Mutating a nanobody against a Psychrosphaera HPt domain-containing protein

Target sequence: MKSTKFIDISELEDIFGEMDNSETCETVESLQADFILKLSVLTNCVEQNDISTFKLNAHSLKSNCCYLGATELNQNSYQLELTTSFKDDNFSSNWATFKNTFDSTMSEIQETIEQLK

Starting nanobody: QVQLQESGGGLVQAGGSLRLSCAASGSKIKLYNMGWYRQAPGKQRELVAHSAFLEDPTYADSVKGRFTISRDNAKNTVYLQMNSLKPEDTAVYYCNANRLFAPSSEGNYWGQGTQVTVSS

Here is the predicted structure of the unmutated complex.
């Protein structure tokens, strides 16, 4: 068994109880799709200067990270949730950090899906 | 994907009770948000009761205190206990399952419905 840096899917059994590979795979795939959608929505919000929708979606992503034990992405999403202006230097740094962590997290999610199949 | 089959509907006098069942197959209900909806003739389908993962159930105002949604994960079944029934509760009742974490346009499943008729 390999300890991974960006996700820990043992959190699913802590939350849902015992899960077989099919149930686990279905759940991880659903979270993968949710994360992809959230990145698209967040990106559009930055382009459209929609801080309110951005914060709601950052909050939702933060919450869903918990199901995969995605602690770093959870913390990055929390920092995005605190955004008050897309023009702030803190936002630019937070956004870049978030995207890097997001990419790494998604790579591990995809590897995990492939292992469960 | 999950398949849903409702049962337990029927004719009942006002003040009576019914328990609706929604048996699921093809997937486990623990991975879904579950709900009961109803549609009376000529009206839009409306939410009656909703059981979201890790949240307290929610209910339409018109049924609060009278209806209770519950789950039995071992039987892969969701229930709607309906007490103190009124003629206004007459409708086709539908079970709904929405897969946890699915994008808003996917993972939404419905049963065929069961008729509840409440006579005065």
């Amino acid at each position: 068994m390999k300890s991974t840096k960006f996700i820990d899917i043992s959190e699913l059994e802590d939350i849902f109880g015992e899960m077989d590979n099919s149930e686990t795979c279905e759940t991880v795939e659903s979270l993968q799709a949710d994360f992809i959608l959230k990145l698209s929505v967040l990106t559009n919000c930055v382009e459209q200067n929609d801080i309110s929708t951005f914060k709601l979606n950052a909050h939702s992503l933060k919450s869903n990270c918990c199901y995969l034990g995605a602690t770093e992405l959870n913390q990055n999403s929390y920092q995005l949730e605190l955004t008050t202006s897309f023009k702030d230097d803190n936002f630019s740094s937070n956004w870049a950090t978030f995207k890097n962590t997001f990419d790494s997290t998604m790579s591990e999610i995809q590897e995990t899906i492939e292992q469960l199949k | 994907q999950v398949q849903l089959q409702e049962s337990g509907g029927g004719l009942v006098q006002a003040g009576g009770s019914l328990r609706l069942s929604c048996a699921a197959s093809g997937s486990k209900i623990k991975l879904y948000n579950m709900g009961w909806y109803r549609q009376a003739p000529g009206k839009q389908r409306e939410l009656v009761a909703h059981s979201a993962f890790l949240e307290d159930p929610t209910y339409a105002d018109s049924v609060k205190g009278r209806f209770t949604i519950s789950r039995d994960n071992a039987k892969n079944t969701v229930y709607l206990q309906m007490n103190s029934l009124k003629p206004e509760d007459t409708a086709v009742y539908y079970c709904n399952a929405n897969r946890l974490f699915a994008p808003s346009s996917e993972g939404n499943y419905w049963g065929q419905g069961t008729q509840v008729t409440v006579s005065s």

The target site is mostly helical. It combines nonpolar or aromatic residues (Ile15, Phe16, Leu31, Ala33, Leu37, Tyr67), acidic ones (Glu23, Glu26, Asp34) and polar ones (Thr27, Ser30, Asn64), while Glu18 and Met19 lie in a loop. Residues are numbered sequentially along each chain, not by an antibody scheme.

All structures and binding effects here are computed, not measured, and may be mistaken. Each trial mutates the template, meaning the best nanobody so far, and is compared with it.

1. Claim: the Ser27Tyr variant is a better binder than the template. Agree or disagree? Result: Disagree; it is predicted to bind worse. Ser27, in CDR1, hydrogen bonds to the target's Glu26. Tyrosine also has a hydroxyl, but probably holds it too far out to make the same bond. The variant cannot be placed reliably on the target.

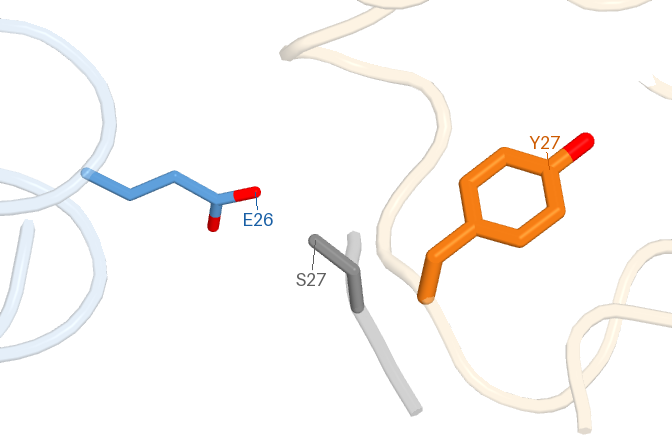
Ser27Tyr beside the target's Glu26, with the old side chain gray, the new one orange and target residues blue. Here and below, any dashes link polar atoms that lie close in one sampled model; the text goes by what most predictions agree on, which may be fewer bonds.

2. Does Leu31His sacrifice binding strength? Result: Yes, the predicted loss is large. The nanobody's Leu31, in CDR1, rests against the target's Phe16 and Glu23. With histidine, no dependable binding arrangement emerges, suggesting that a polar ring is a poor substitute for leucine's greasy side chain.

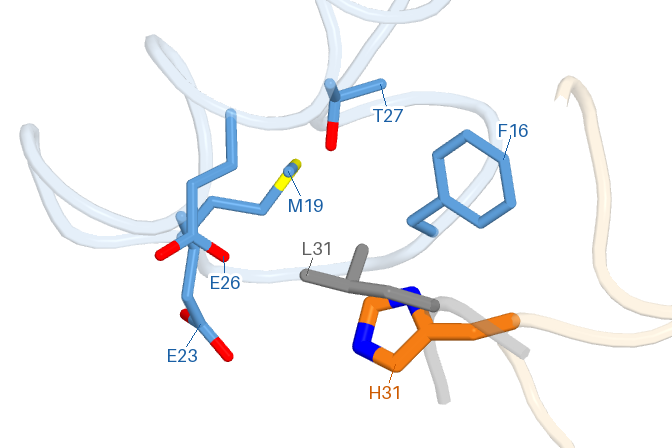
Leu31His with the target's Phe16, Met19, Glu23, Glu26 and Thr27.

3. If the Leu100Trp variant were built, would it beat the template? Result: Probably not; it is expected to fall short. Leu100, in CDR3, also leans on the target's Phe16. Tryptophan keeps the hydrophobic character but may be too bulky, and the variant's position on the target becomes uncertain.

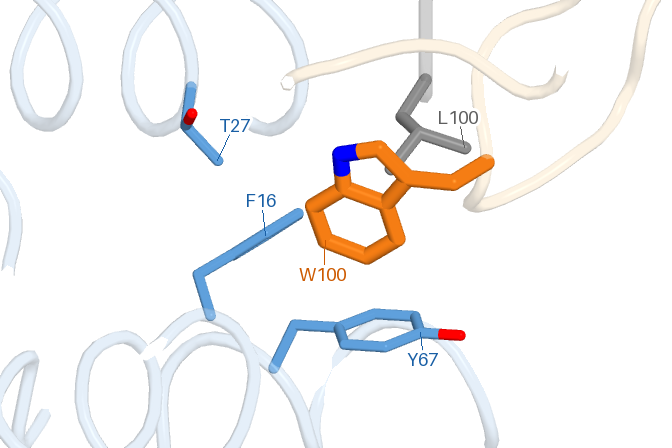
Leu100Trp with the target's Phe16, Thr27 and Tyr67.

4. Claim: Phe101Glu makes a better binder. Agree or disagree? Result: Disagree; predicted binding is far worse. Phe101, in CDR3, nestles among the target's Thr27, Ser30, Leu31, Asn64 and Tyr67. Glutamate would put a charge in this uncharged patch, which probably explains why no convincing complex is found.

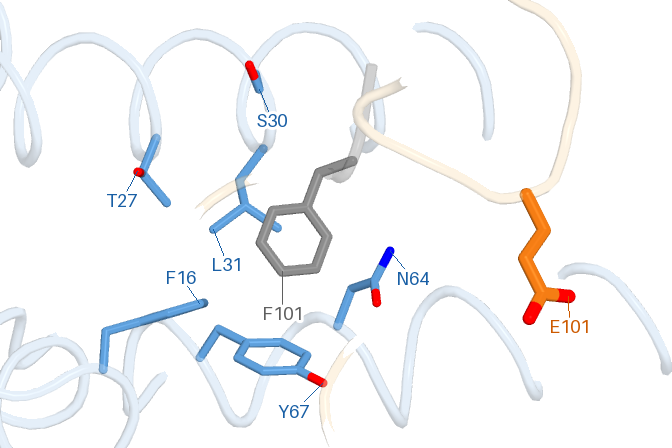
Phe101Glu, laid onto the template's pose, with the target's Phe16, Thr27, Ser30, Leu31, Asn64 and Tyr67.

5. Does Lys30Tyr/Tyr32Arg/Leu100Tyr cost binding strength? Result: Yes, a great deal, by prediction. In the template's CDR1, Lys30 hydrogen bonds to the backbone of the target's Glu18, and Tyr32 to its Glu26, while Leu100 meets its Phe16. Altering all three leaves no trustworthy model of the complex, and the blame cannot be divided.

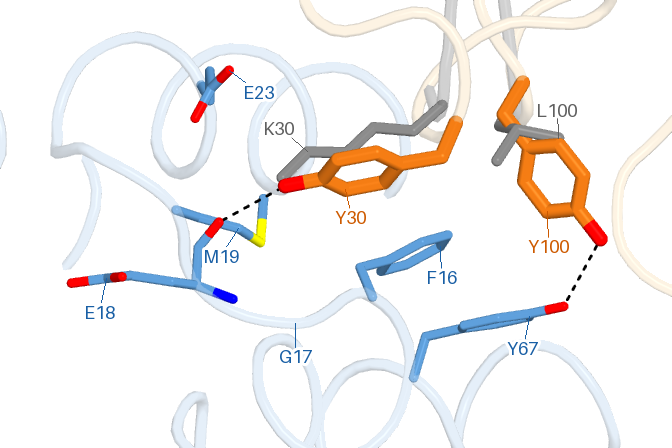
Lys30Tyr and Leu100Tyr with the target's Phe16, Glu18, Glu23 and Tyr67.

6. Would a Lys30Thr/Arg99His/Phe101Leu variant outdo the template? Result: Probably not; it is computed to bind less well. Arg99, in CDR3, lies along the target's Glu26 and hydrogen bonds to its Ser30. Each replacement is shorter or smaller than the original, so lost reach is a plausible cause, but the variant's placement is too uncertain to tell.

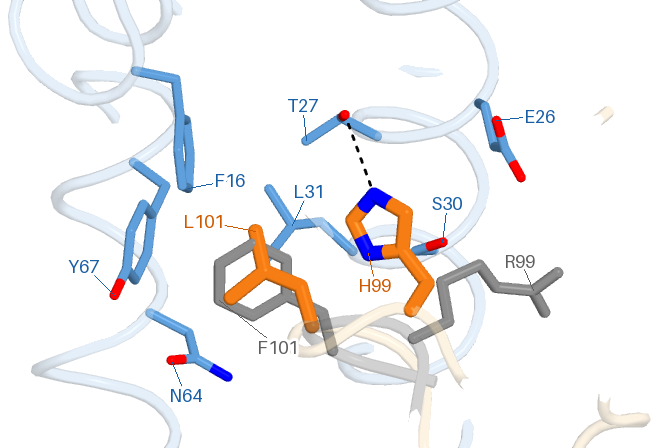
Phe101Leu and Arg99His with the target's Phe16, Glu26, Ser30, Leu31 and Tyr67.

7. Claim: the Lys28Ser variant binds better than the template. Agree or disagree? Result: Agree, it is predicted to bind better. Lys28, in CDR1, forms a salt bridge with the target's Glu23. Serine stays against that glutamate and hydrogen bonds to it instead, while the nanobody's Leu31 gains contact with the target's Glu26. A short side chain may let the loop settle more comfortably. Lys28Ser joins the template.

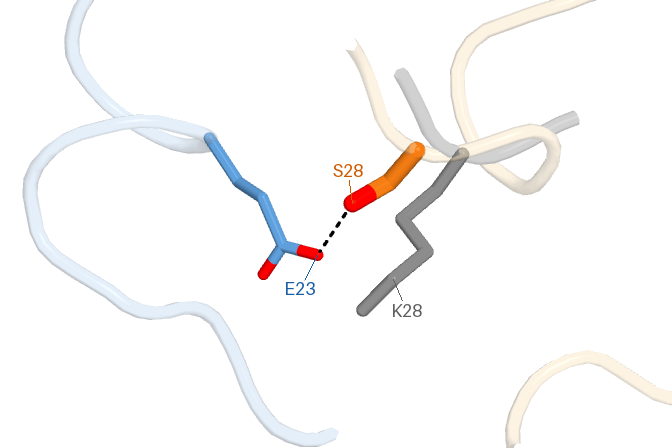
Lys28Ser beside the target's Glu23.

8. Does Phe101Leu, on its own, sacrifice binding strength? Result: Yes, modelled binding weakens. Leucine keeps contact with the target's Leu31 and Tyr67 and picks up Phe16, but loses Ser30 and Asn64. Elsewhere, the nanobody's Arg99 gains a salt bridge to Glu26 and its Pro103 reaches Ala33, yet these do not compensate. The patch seems to need a broad ring as well as hydrophobicity.

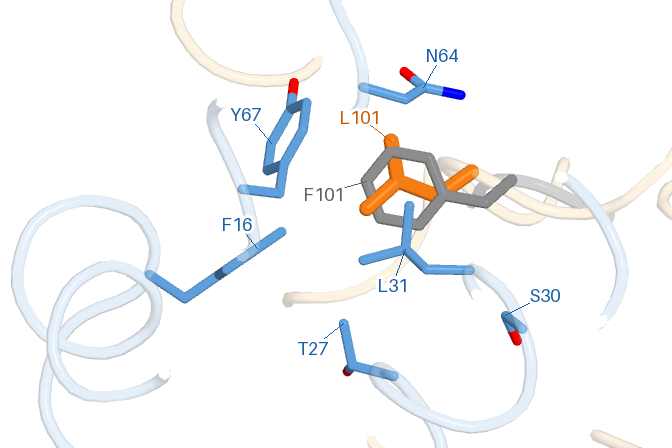
Phe101Leu with the target's Phe16, Ser30, Leu31, Asn64 and Tyr67.

9. If built, would the Leu31Asp variant beat the template? Result: Probably not; it is expected to fall far short. The nanobody's Leu31 now lies against the target's Glu23 and Glu26. Aspartate would remove nonpolar surface and bring a negative charge between two others. No reliable fit is found, and as with histidine, a polar residue seems unwelcome.

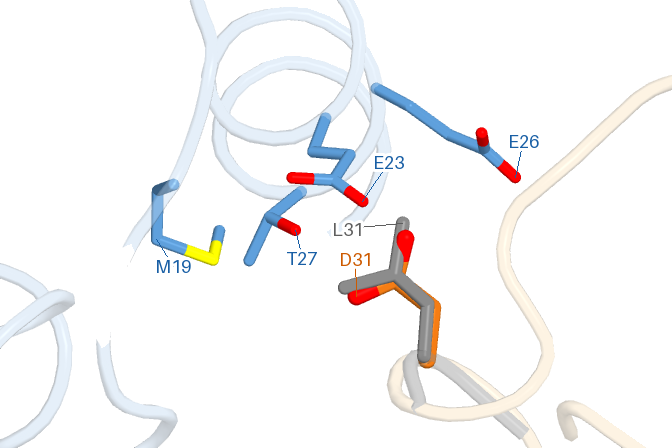
Leu31Asp, laid onto the template's pose, with the target's Met19, Glu23, Glu26 and Thr27.

10. Claim: Phe53Arg improves on the template. Agree or disagree? Result: Disagree; computed binding is weaker. Phe53, in CDR2, covers the target's Ile15, Phe16 and Tyr67. Arginine stays against Phe16 and hydrogen bonds to its backbone but lets go of the other two, while the nanobody's Leu54 comes against Ile15 and Phe16. The new bond apparently does not repay the loss of the phenyl ring.

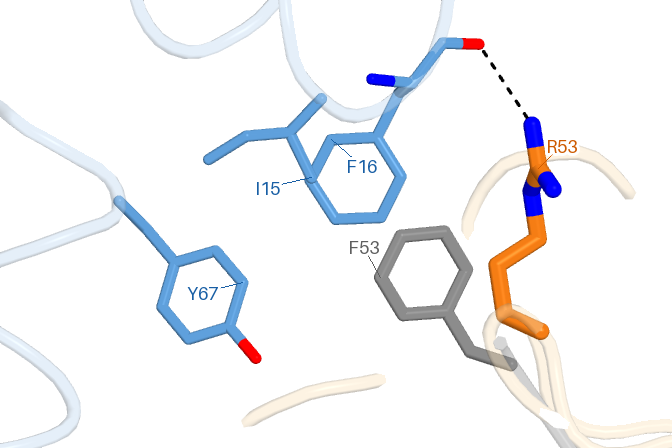
Phe53Arg with the target's Ile15, Phe16 and Tyr67.

11. Does Lys30Arg/Leu54Gln/Asn108Gln give up binding strength? Result: No, predicted strength improves. Lys30 by now pairs with the target's Glu23 as well as bonding to the Glu18 backbone. Arginine keeps both bonds, and its forked tip adds another to the backbone of Phe16. Position 54, in CDR2, only grazes the target's Ile15 before and after, and position 108, in CDR3, makes no lasting contact. The nanobody's Phe101 loses Ser30 and Asn64, while its Ala102 meets Ser30 and its Pro103 meets Ala33 and Asp34. This trial alone cannot assign credit, and all three mutations are carried forward.

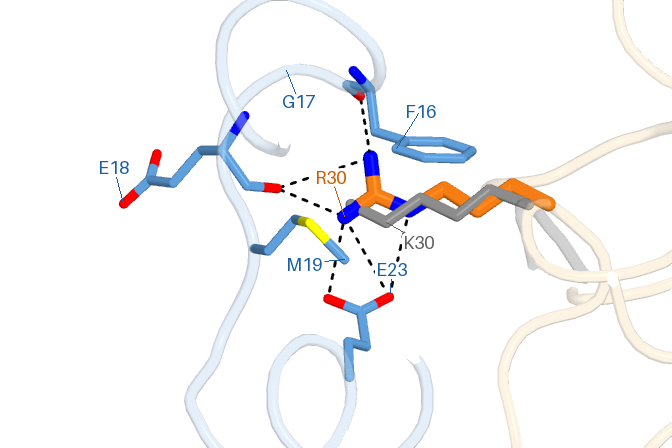
Lys30Arg with the target's Phe16, Glu18, Met19 and Glu23.

12. Would an Asp56Pro/Thr58Ile/Gln108Asn variant outperform the template? Result: Probably not; it is predicted to be far weaker. Neither the two CDR2 positions nor position 108 holds a steady contact with the target, before or after. The target's Ser30 merely changes partners, from Ala102 to Phe101. The contacts do not explain so large a drop, though proline might distort CDR2.

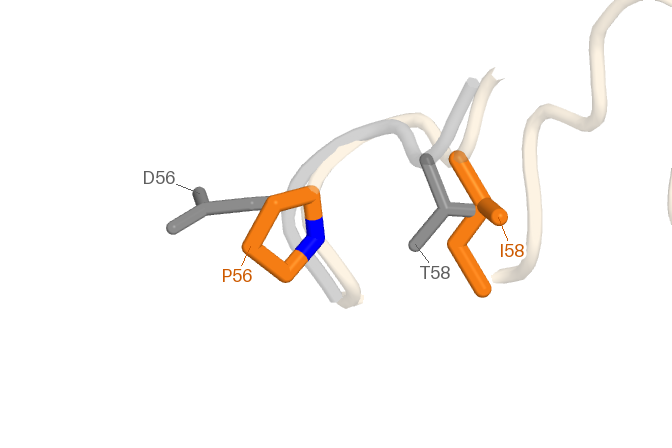
Asp56Pro and Thr58Ile, with no target residue close enough to be drawn.

13. Claim: the Met34Val variant is the better binder. Agree or disagree? Result: Agree, modelled binding improves. Neither side chain at this CDR1 position is in steady touch with the target, so the contacts give no explanation. The compact, branched valine may support the loop from within. Met34Val enters the template.

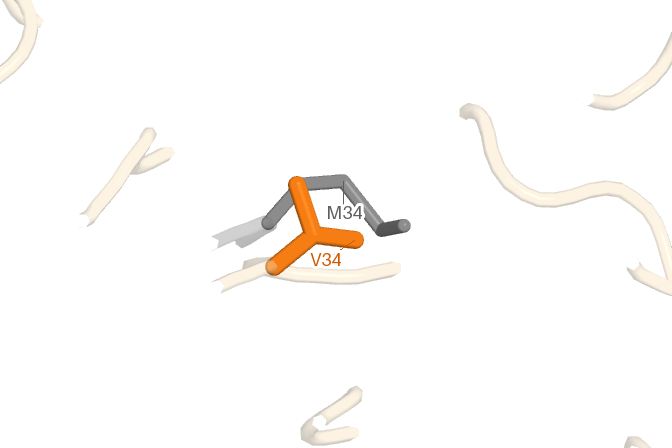
Met34Val, with no target residue near enough to be drawn.

14. Does Ala102Asn sacrifice binding strength? Result: Yes, a loss is predicted. Ala102, in CDR3, sits against the target's Ser30, whereas asparagine hardly reaches it. A small methyl group seems to suit this close approach better than a larger, polar amide.

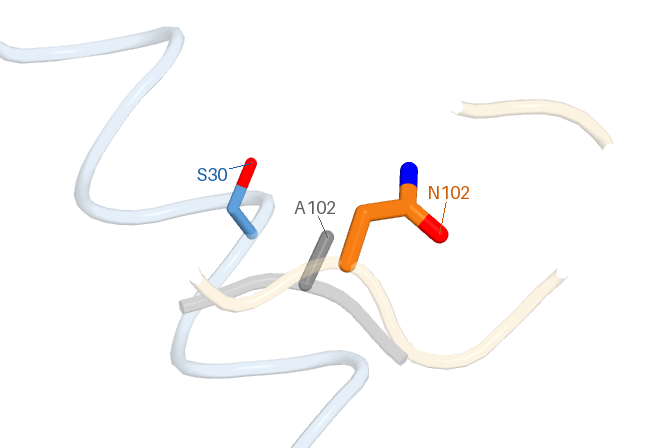
Ala102Asn beside the target's Ser30.

15. If the Arg30Lys variant were made, would it beat the template? Result: Probably not; weaker binding is expected. Lysine keeps the salt bridge to the target's Glu23 and the bond to its Glu18 backbone, but loses the bond to the Phe16 backbone. The nanobody's Leu31 gains Met19, while its Pro103 leaves Ala33 and Asp34. This lone reversal suggests that arginine contributes to the gain in trial 11, and that charge is not all it offers.

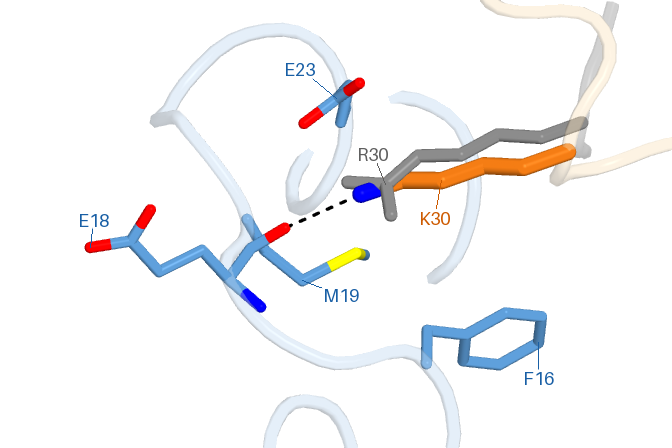
Arg30Lys with the target's Phe16, Glu18, Met19 and Glu23.

16. Claim: Phe53Trp/Arg99Gln/Phe101Lys gives a better binder. Agree or disagree? Result: Disagree; the prediction is far worse. The template's Phe53 and Phe101 both touch the target's Phe16, and its Arg99 hydrogen bonds to Ser30. The variant has no well-defined placement. A charge at position 101 is a suspect, given trial 4, but its effect is not isolated.

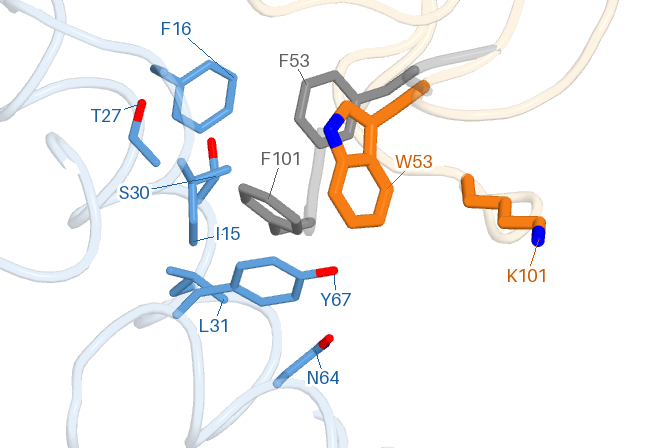
Phe101Lys and Phe53Trp, laid onto the template's pose, with the target's Ile15, Phe16, Leu31 and Tyr67.

17. Does Arg30Lys/Leu31Gly/Arg99Glu cost binding strength? Result: Yes, the computed cost is large. Besides repeating trial 15, it removes the leucine side chain that meets the target's Phe16 and Glu23, and puts an acid where Arg99 adjoins Glu26. Any of these could contribute, and the resulting complex is too uncertain to interpret.

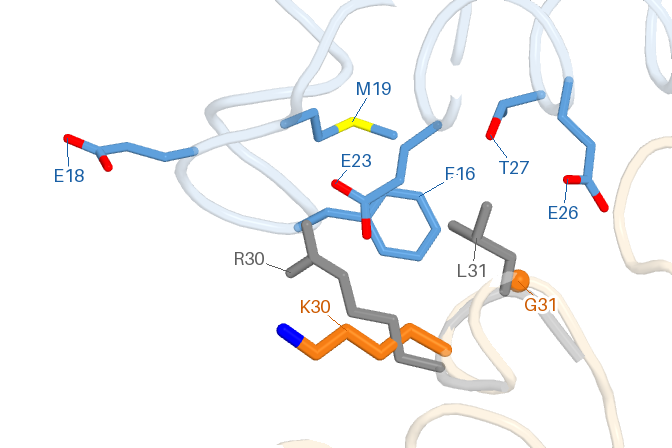
Arg30Lys and Leu31Gly, laid onto the template's pose, with the target's Phe16, Glu18, Glu23 and Glu26.

18. Would the Arg30Tyr variant, if built, surpass the template? Result: Probably not; it is predicted to trail far behind. Tyrosine cannot form a salt bridge with the target's Glu23, and its single hydroxyl is unlikely to replace arginine's bonds to the Phe16 and Glu18 backbone. No credible binding arrangement is found.

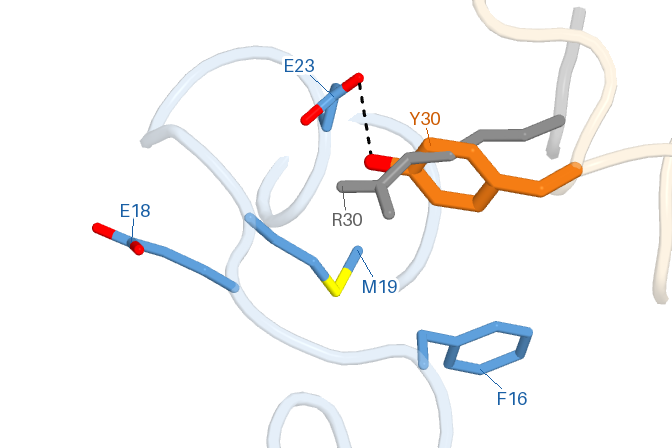
Arg30Tyr with the target's Phe16, Glu18, Met19 and Glu23.

The best design is the template from trial 13, carrying Lys28Ser/Lys30Arg/Met34Val/Leu54Gln/Asn108Gln. It is predicted to bind far better than the starting nanobody, with moderate confidence in the modelled interface.

Final nanobody: QVQLQESGGGLVQAGGSLRLSCAASGSSIRLYNVGWYRQAPGKQRELVAHSAFQEDPTYADSVKGRFTISRDNAKNTVYLQMNSLKPEDTAVYYCNANRLFAPSSEGQYWGQGTQVTVSS

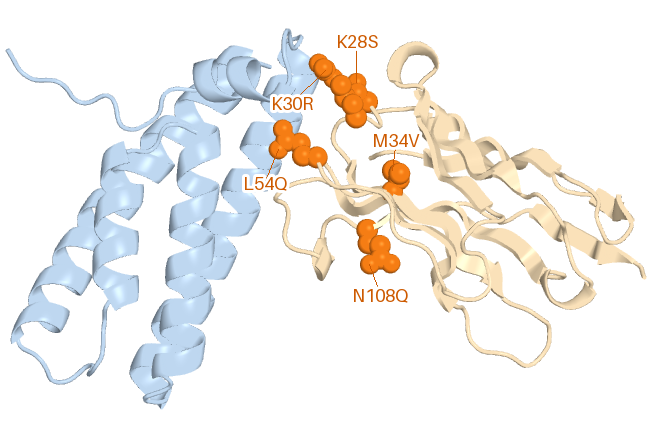
The whole final complex, with the target pale blue, the nanobody pale orange and side chains that differ from the start as orange spheres.

What does this target want from a binder? The predictions favor nonpolar side chains around its Phe16: leucines at nanobody positions 31 and 100, and phenylalanines at 53 and 101, the last also reaching the target's Thr27, Ser30, Leu31 and Tyr67. Further along CDR3, a small Ala102 suits the target's Ser30, and Pro103 lies against its Ala33, Asp34 and Leu37.

For the acidic part of the site, the predictions favor well-placed hydrogen-bond donors: Ser27 for the target's Glu26, Ser28 for its Glu23, and Arg30 for both Glu23 and the nearby backbone. The nanobody's Tyr32 and Arg99 also form hydrogen bonds, though neither is mutated alone. Away from the interface, valine is preferred to methionine at position 34.

The predictions argue against polar or charged residues at nanobody positions 31, 53 and 101, a smaller side chain at 101, bulkier ones at 27, 100 and 102, and giving up arginine at 30.